# Side-chain swaps in a minibinder against Sjogren's syndrome scleroderma autoantigen 1

Target sequence: MEEEEEINRMVRVLLSGGKMLSKRCEKCGAPMFELKGKELCVACHGRERSGLEVVSDKLLSKAIEISEKIEGEEDPKKLITDLEVLKEILELIKHLREMGVR

Starting binder, 84 residues: NEILEILALIEEELEKLEELAEEADEEDRKEILAQIQRIKEMREAAKKMPKKYRKMAYKVALQLAKELVRMFRKKIRRKKKQNQ

This is the structural model for those sequences.
């Protein structure tokens, strides 16, 4: 399943006008690609993105938990603390989405 | 042998691309033939890789060929509708 996703990412690079190079990635040994004048390891990039998607899912779950606490919280000091934590989590999620992470 | 099976499948897709090139207009035929050559070059590059990555490179070539067959079949059918 993960291998198929890596292959599909490589195919999308090729369909976008990229080129498969005869050299290999020094970190993982996968074929290197060129796209828009830039060399990249599609396998390493895909693994990093998949990891960030897991982090994004966990951040969203935590944000939902905090939102439920806020709904019932009437102590102003606790409310401010929870709102500050929620704000930081939402900023992290926003940053990840700007990087193309879902 | 799985590599031999993948290579045979690549040949099947290349045959489909050749058939599509015969059906295509001149512009699309040139593009299809260029893609056939690109896939052949990917196979030659893959031979130089260690076995693990050679298999992956062949799978990439196969999947690319399959997507190209699908794309050109759609393109040729659309052009036939435009000419009706």
């Amino acid at each position: 399943m993960e291998e198929e996703e890596e292959i599909n990412r490589m195919v999308r690079v090729l369909l976008s006008g990229g080129k498969m190079l005869s050299k290999r990635c020094e970190k993982c040994g996968a074929p290197m690609f060129e796209l828009k004048g830039k060399e990249l390891c599609v396998a390493c990039h895909g693994r990093e993105r998949s990891g960030l998607e897991v982090v994004s899912d966990k951040l969203l779950s935590k944000a939902i938990e905090i939102s439920e606490k806020i709904e019932g919280e009437e102590d102003p000091k606790k409310l401010i603390t929870d709102l500050e934590v929620l704000k930081e989590i939402l900023e992290l999620i926003k940053h990840l989405r700007e990087m193309g992470v879902r | 042998n799985e590599i031999l099976e993948i290579l045979a499948l690549i040949e099947e897709e290349l045959e489909k691309l050749e058939e599509l090139a015969e059906e295509a207009d001149e512009e699309d035929r040139k593009e299809i033939l260029a893609q056939i050559q690109r896939i052949k070059e990917m196979r030659e590059a893959a031979k130089k890789m260690p076995k693990k990555y050679r298999k992956m490179a062949y799978k990439v070539a196969l999947q690319l060929a399959k997507e190209l067959v699908r794309m050109f079949r759609k393109k040729i059918r659309r052009k036939k509708k435009q000419n009706q």

The target was Sjogren's syndrome scleroderma autoantigen 1 from Euryarchaeota, possibly one domain of it. The site combined a helix, where Ile7, Met10, Val11, Leu14 and Leu15 formed a hydrophobic face beside acidic Glu3 and Glu6, with loops carrying Gly18 through Ser22, Arg24, Gly29 and Pro31.

All structures and binding effects here are model predictions, and experiments might show otherwise. Each candidate was built on the running best, initially the starting binder. Three-letter names denote target residues unless marked as the binder's.

## Leucine 64 to arginine

Leucine 64, on the binder's third helix, rested against Leu14 and Leu15. The swap loosened the predicted hold on the target and was dropped. No reliable pose emerged, plausibly because a charge was costly to bury against leucines.

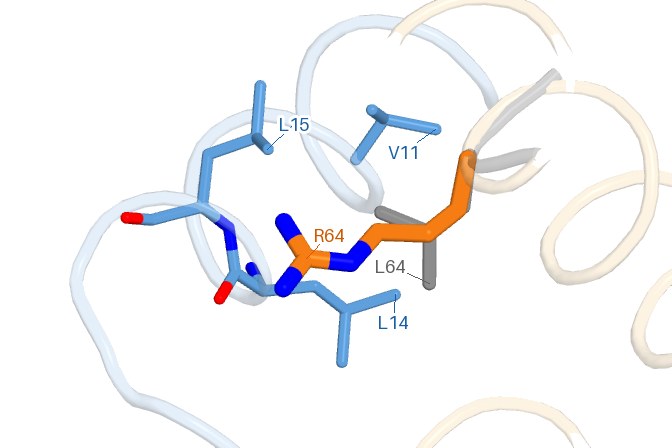
Leucine 64 (old side chain, gray) to arginine (new, orange), with target Val11, Leu14 and Leu15 in blue. These views use one predicted model apiece and draw its polar contacts as dashes; some don't hold up in repeat predictions, and the text doesn't count them.

## Alanine 57 to lysine

Alanine 57, also on helix 3, touched Met20. Lysine left the modelled hold looser than the running best's. It still reached Met20, but the interface shifted: despite gains elsewhere, binder positions 42, 49 and 50 lost Met20, Pro31 and Arg24, respectively. A long, charged side chain probably fitted poorly here.

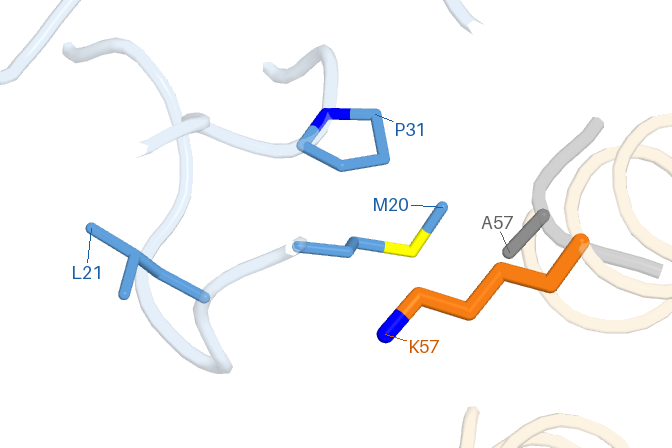
Alanine 57 to lysine, with target Met20, Leu21 and Pro31.

## Glutamine 63 to arginine

Glutamine 63 on helix 3 lay against Val11. The swap was expected to leave the complex about as stable, and was not kept. Arginine retained Val11, reached Ile7, formed a salt bridge with Glu4 and hydrogen-bonded to Asn8, while binder Tyr53 lost Pro31. The polar bonds may only have repaid the cost of shedding water.

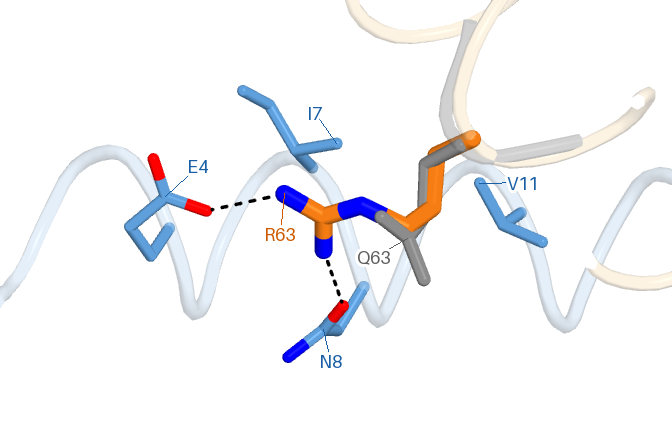
Glutamine 63 to arginine, with target Glu4, Ile7, Asn8 and Val11.

## Arginine 38 to phenylalanine, methionine 42 to arginine, glutamate 67 to methionine

On helix 2, arginine 38 hydrogen-bonded to the backbone of Leu14 and Gly18, and methionine 42 contacted Leu14 and Met20. Glutamate 67 on helix 3 grazed Val11 and Leu15. The prediction flagged a possible large affinity loss, and gave no dependable pose. Charge at hydrophobic position 42 was a reasonable suspect, though no swap was tested alone.

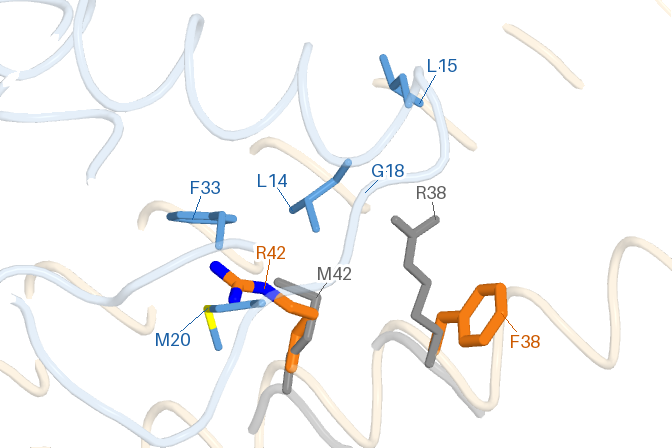
Arginine 38 to phenylalanine and methionine 42 to arginine, laid onto the earlier pose, with target Leu14, Gly18 and Met20.

## Tyrosine 53 to glutamine, methionine 56 to lysine, methionine 71 to glutamine

Along helix 3, tyrosine 53 covered Gly29 through Pro31 and hydrogen-bonded to the Cys28 backbone, methionine 56 met Met10, and methionine 71 brushed Leu15. Modelling suggested that the binder simply retained its affinity, so the running best stood. Binder Gln53 contacted Arg24 and bonded to the Gly29 backbone, binder Lys56 paired with Glu6, and position 71 stayed marginal. New polar contacts perhaps offset lost packing.

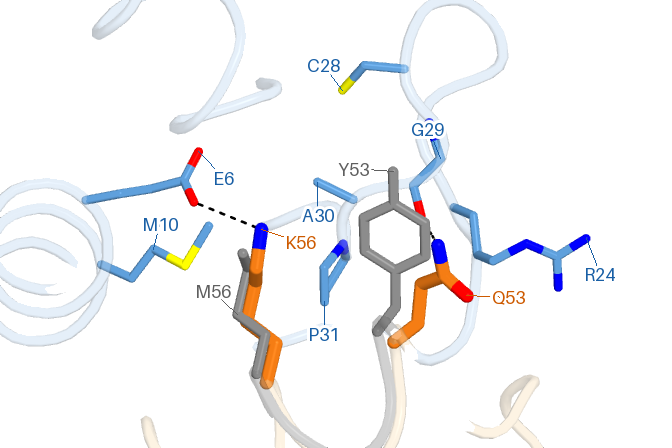
Tyrosine 53 to glutamine and methionine 56 to lysine, with target Glu6, Met10, Arg24 and Gly29.

## Leucine 68 to isoleucine

Leucine 68 on helix 3 only skimmed Leu15. In the model, this candidate seemed to bind about as strongly as the running best, and it was set aside. Isoleucine made no lasting contact, but there was apparently little to lose.

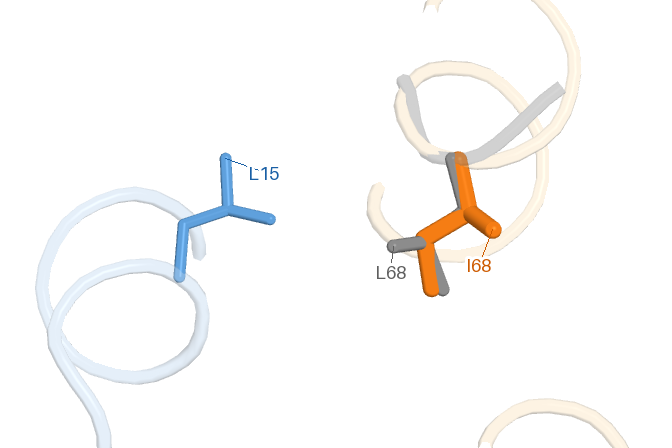
Leucine 68 to isoleucine, with target Leu15.

## Alanine 45 to isoleucine

Alanine 45 on helix 2 scarcely reached Met20. The predicted effect was a tighter hold, and this became the running best. Isoleucine lay across Met20, Leu21 and Ser22, probably filling space that a methyl group had left open.

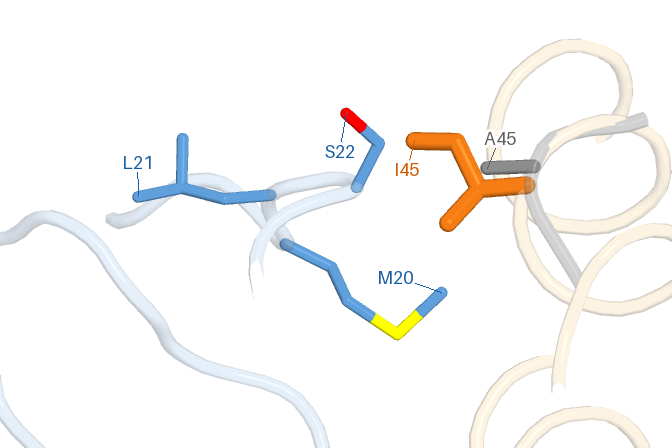
Alanine 45 to isoleucine, with target Met20, Leu21 and Ser22.

## Glutamine 63 to arginine, alongside isoleucine 45

Glutamine 63 still touched Val11. Repeating the swap left the computed hold about as it was, and glutamine stayed. Arginine again bonded to Glu4 and Asn8, suggesting that these pairings were available but worth little.

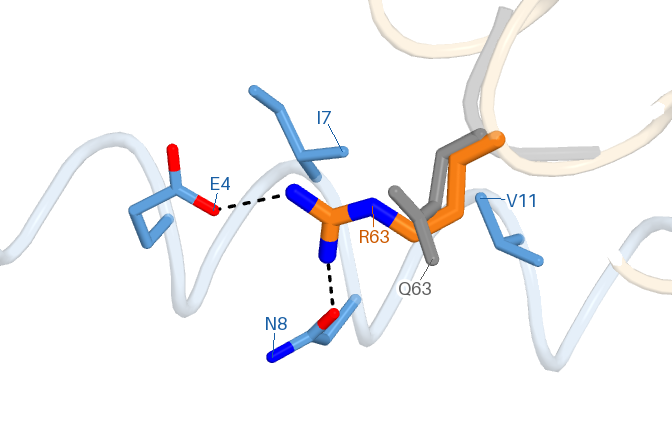
Glutamine 63 to arginine, with target Glu4, Ile7, Asn8 and Val11.

## Arginine 38 to glutamine

Arginine 38 leaned on Leu14 and bonded to the backbone there and at Gly18. Glutamine was expected to strengthen the complex and was carried forward. It gave up those bonds, merely grazing Leu14 and Gly18 through Met20, while binder Leu68 settled against Leu15. The contacts did not clearly explain the gain.

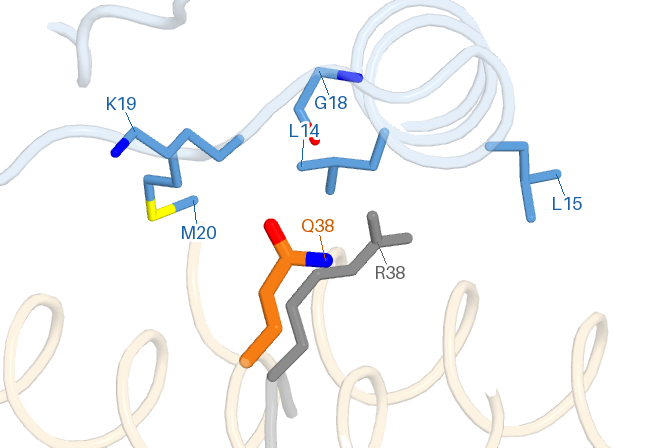
Arginine 38 to glutamine, with target Leu14, Gly18, Lys19 and Met20.

## Isoleucine 45 to arginine, methionine 49 to leucine, leucine 64 to methionine

Isoleucine 45 covered Met20 through Ser22, methionine 49 in a binder loop touched Pro31, and leucine 64 met Leu14 and Leu15. This candidate was flagged for a large predicted affinity loss. It could not be placed reliably on the target. Arginine may have spoiled the packing at 45, but the blame could not be apportioned.

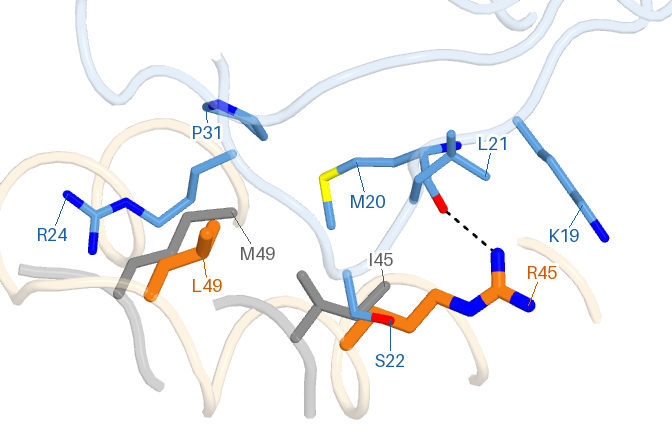
Isoleucine 45 to arginine and methionine 49 to leucine, with target Met20, Leu21, Ser22 and Pro31.

## Proline 50 to tyrosine

Proline 50, in the loop before helix 3, sat against Arg24. Modelling suggested that the binder lost much of its affinity. The bound arrangement became uncertain, perhaps because proline's rigid ring had shaped the loop or tyrosine was too bulky.

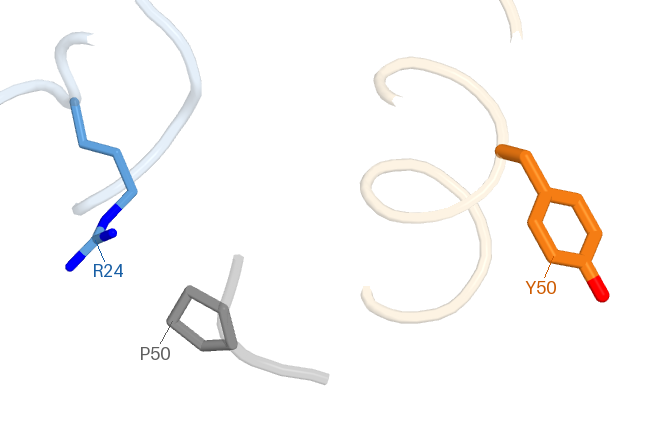
Proline 50 to tyrosine, laid onto the earlier pose, with target Arg24.

## Isoleucine 45 to asparagine

Isoleucine 45 spanned Met20, Leu21 and Ser22. The modelled asparagine variant seemed to bind less strongly than the running best. Of those partners it kept only Ser22, supporting the idea that this position needed nonpolar bulk.

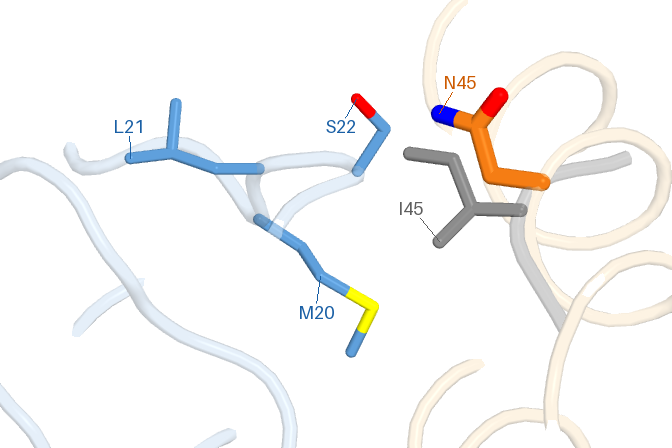
Isoleucine 45 to asparagine, with target Met20, Leu21 and Ser22.

## Glutamine 38 to lysine

Glutamine 38 lightly brushed Leu14 and Gly18 through Met20. With lysine, the predicted hold was neither tighter nor looser, so glutamine remained. Lysine restored the backbone bonds and Leu14 packing that arginine had made, so those contacts seemed not to decide the outcome.

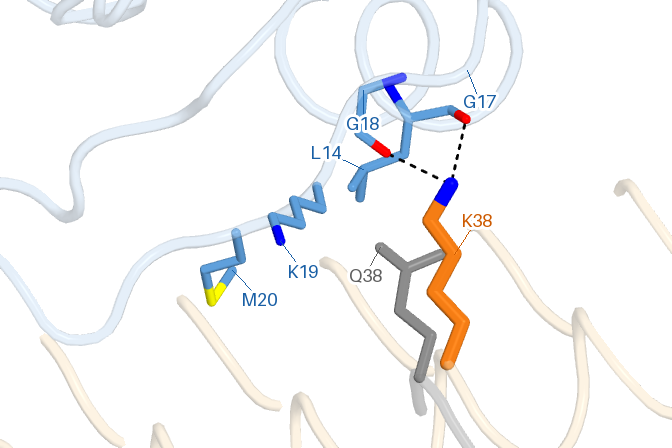
Glutamine 38 to lysine, with target Leu14 and Gly17 through Met20.

## Tyrosine 53 to proline, methionine 56 to phenylalanine, leucine 64 to phenylalanine

Tyrosine 53 lay along Cys28 through Pro31, methionine 56 against Glu6 and Met10, and leucine 64 against Leu14 and Leu15. Together the swaps left the computed hold tighter, and all were kept. Proline touched Arg24 instead, phenylalanine 56 spanned Glu3, Ile7, Met10 and Pro31, and phenylalanine 64 added Val11. The aromatic rings plausibly covered the hydrophobic face more fully, though no single swap could be credited.

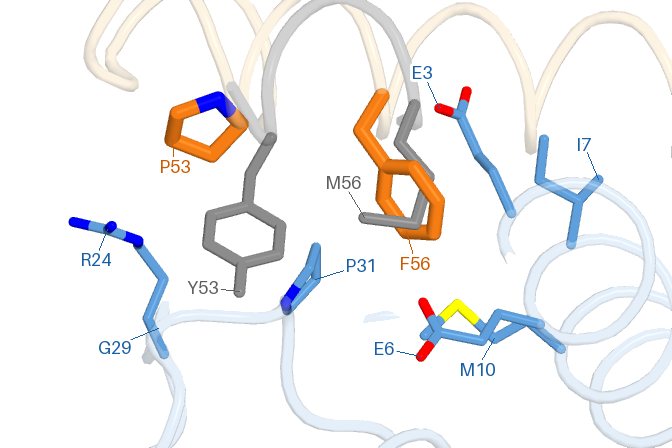
Methionine 56 to phenylalanine and tyrosine 53 to proline, with target Glu3, Ile7, Met10, Arg24 and Pro31.

## Glutamate 31 to methionine, alanine 57 to valine, valine 60 to leucine

Glutamate 31 on helix 2 had no stable target partner. On helix 3, alanine 57 touched Met20, and valine 60 met Ile7 and Met10. The swaps were expected to leave the complex's strength essentially unchanged, and were dropped. Position 31 stayed clear, valine 57 kept Met20, and leucine 60 traded Ile7 for Leu14 and Phe33. Losses elsewhere, including binder Ile45's contact with Leu21, may have cancelled any benefit.

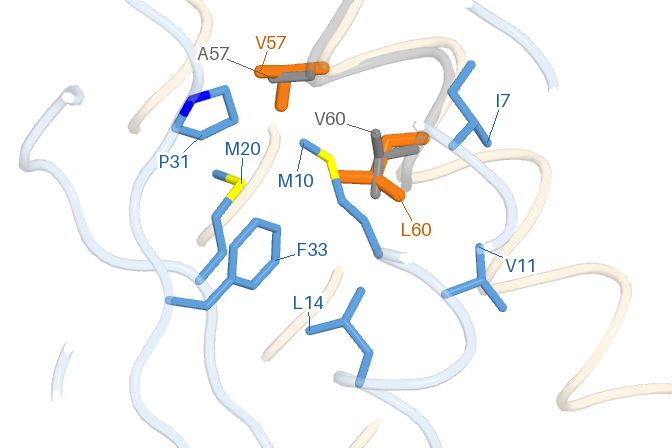
Valine 60 to leucine and alanine 57 to valine, with target Ile7, Met10, Leu14, Met20 and Phe33.

## Glutamate 13 to glutamine, alanine 57 to valine, glutamine 82 to alanine

Glutamate 13 on helix 1 and glutamine 82 on helix 3 lay outside the interface, while alanine 57 touched Met20. The prediction flagged little change in affinity, and nothing was adopted. Only valine contacted the target, again at Met20, suggesting room for a small nonpolar side chain.

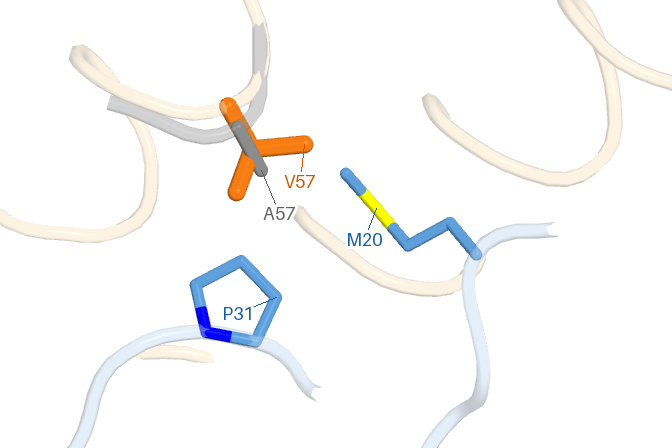
Alanine 57 to valine, with target Met20 and Pro31.

## Phenylalanine 56 to alanine, alanine 57 to glutamate, lysine 59 to methionine

Phenylalanine 56 bridged the target helix and Pro31, alanine 57 met Met20, and lysine 59, also on helix 3, paired with Glu3 and touched Ile7. Modelling suggested that the binder lost a great deal of affinity. Alanine 56 hardly reached Glu3 and Ile7, glutamate 57 left Met20 for Pro31 and a salt bridge with Arg24, and methionine 59 kept only Ile7. The new charge pair apparently could not make up for the combined losses.

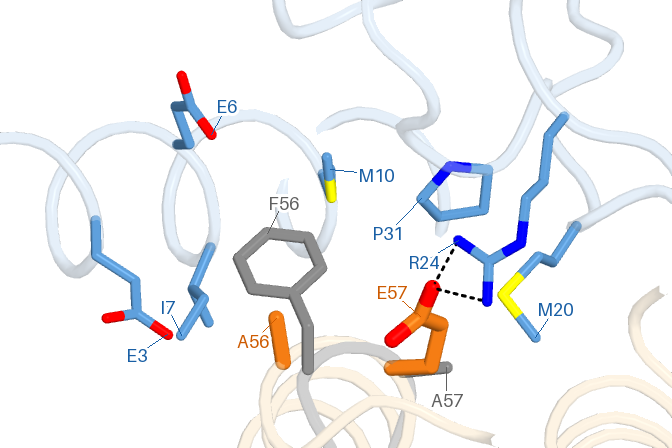
Phenylalanine 56 to alanine and alanine 57 to glutamate, with target Ile7, Met10, Met20, Arg24 and Pro31.

## The final design and what the target favors

The overall best, predicted to bind far better than the start, carried arginine 38 to glutamine, alanine 45 to isoleucine, tyrosine 53 to proline, methionine 56 to phenylalanine and leucine 64 to phenylalanine.

Final sequence: NEILEILALIEEELEKLEELAEEADEEDRKEILAQIQQIKEMREIAKKMPKKPRKFAYKVALQFAKELVRMFRKKIRRKKKQNQ

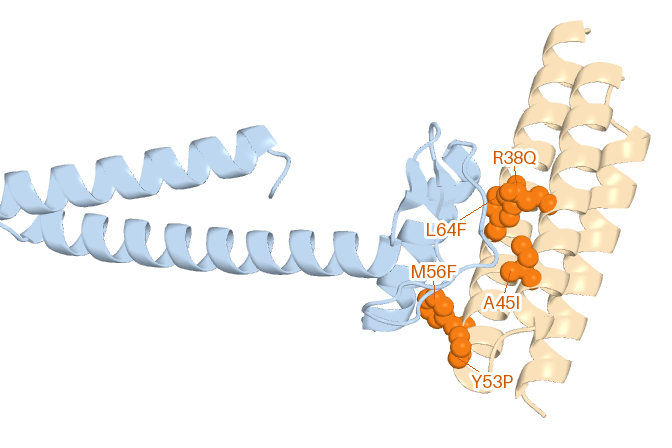
The final complex, with the target pale blue, the binder pale orange and side chains that differ from the start as orange spheres.

The predictions favored broad nonpolar coverage. Binder Phe56, Val60 and Phe64 covered the target helix, with binder Lys59 pairing with Glu3 at its edge; the phenylalanines were only introduced together with proline 53. Binder Met42, Ile45 and a small residue at 57 surrounded Met20, with isoleucine giving the clearest evidence for hydrophobic bulk. Binder Met49 and Pro53 met Pro31 and Arg24, respectively. At 38, glutamine was preferred to arginine, and lysine did about as well as glutamine.

The predictions disfavored arginine at 64, lysine at 57, asparagine at 45 and tyrosine in place of proline 50. Combined swaps also cautioned against charge at 42 or 45 and against shrinking 56. Extra salt bridges and hydrogen bonds brought no evident predicted gain, so the models pointed toward covering the target's hydrophobic helix and Met20 first.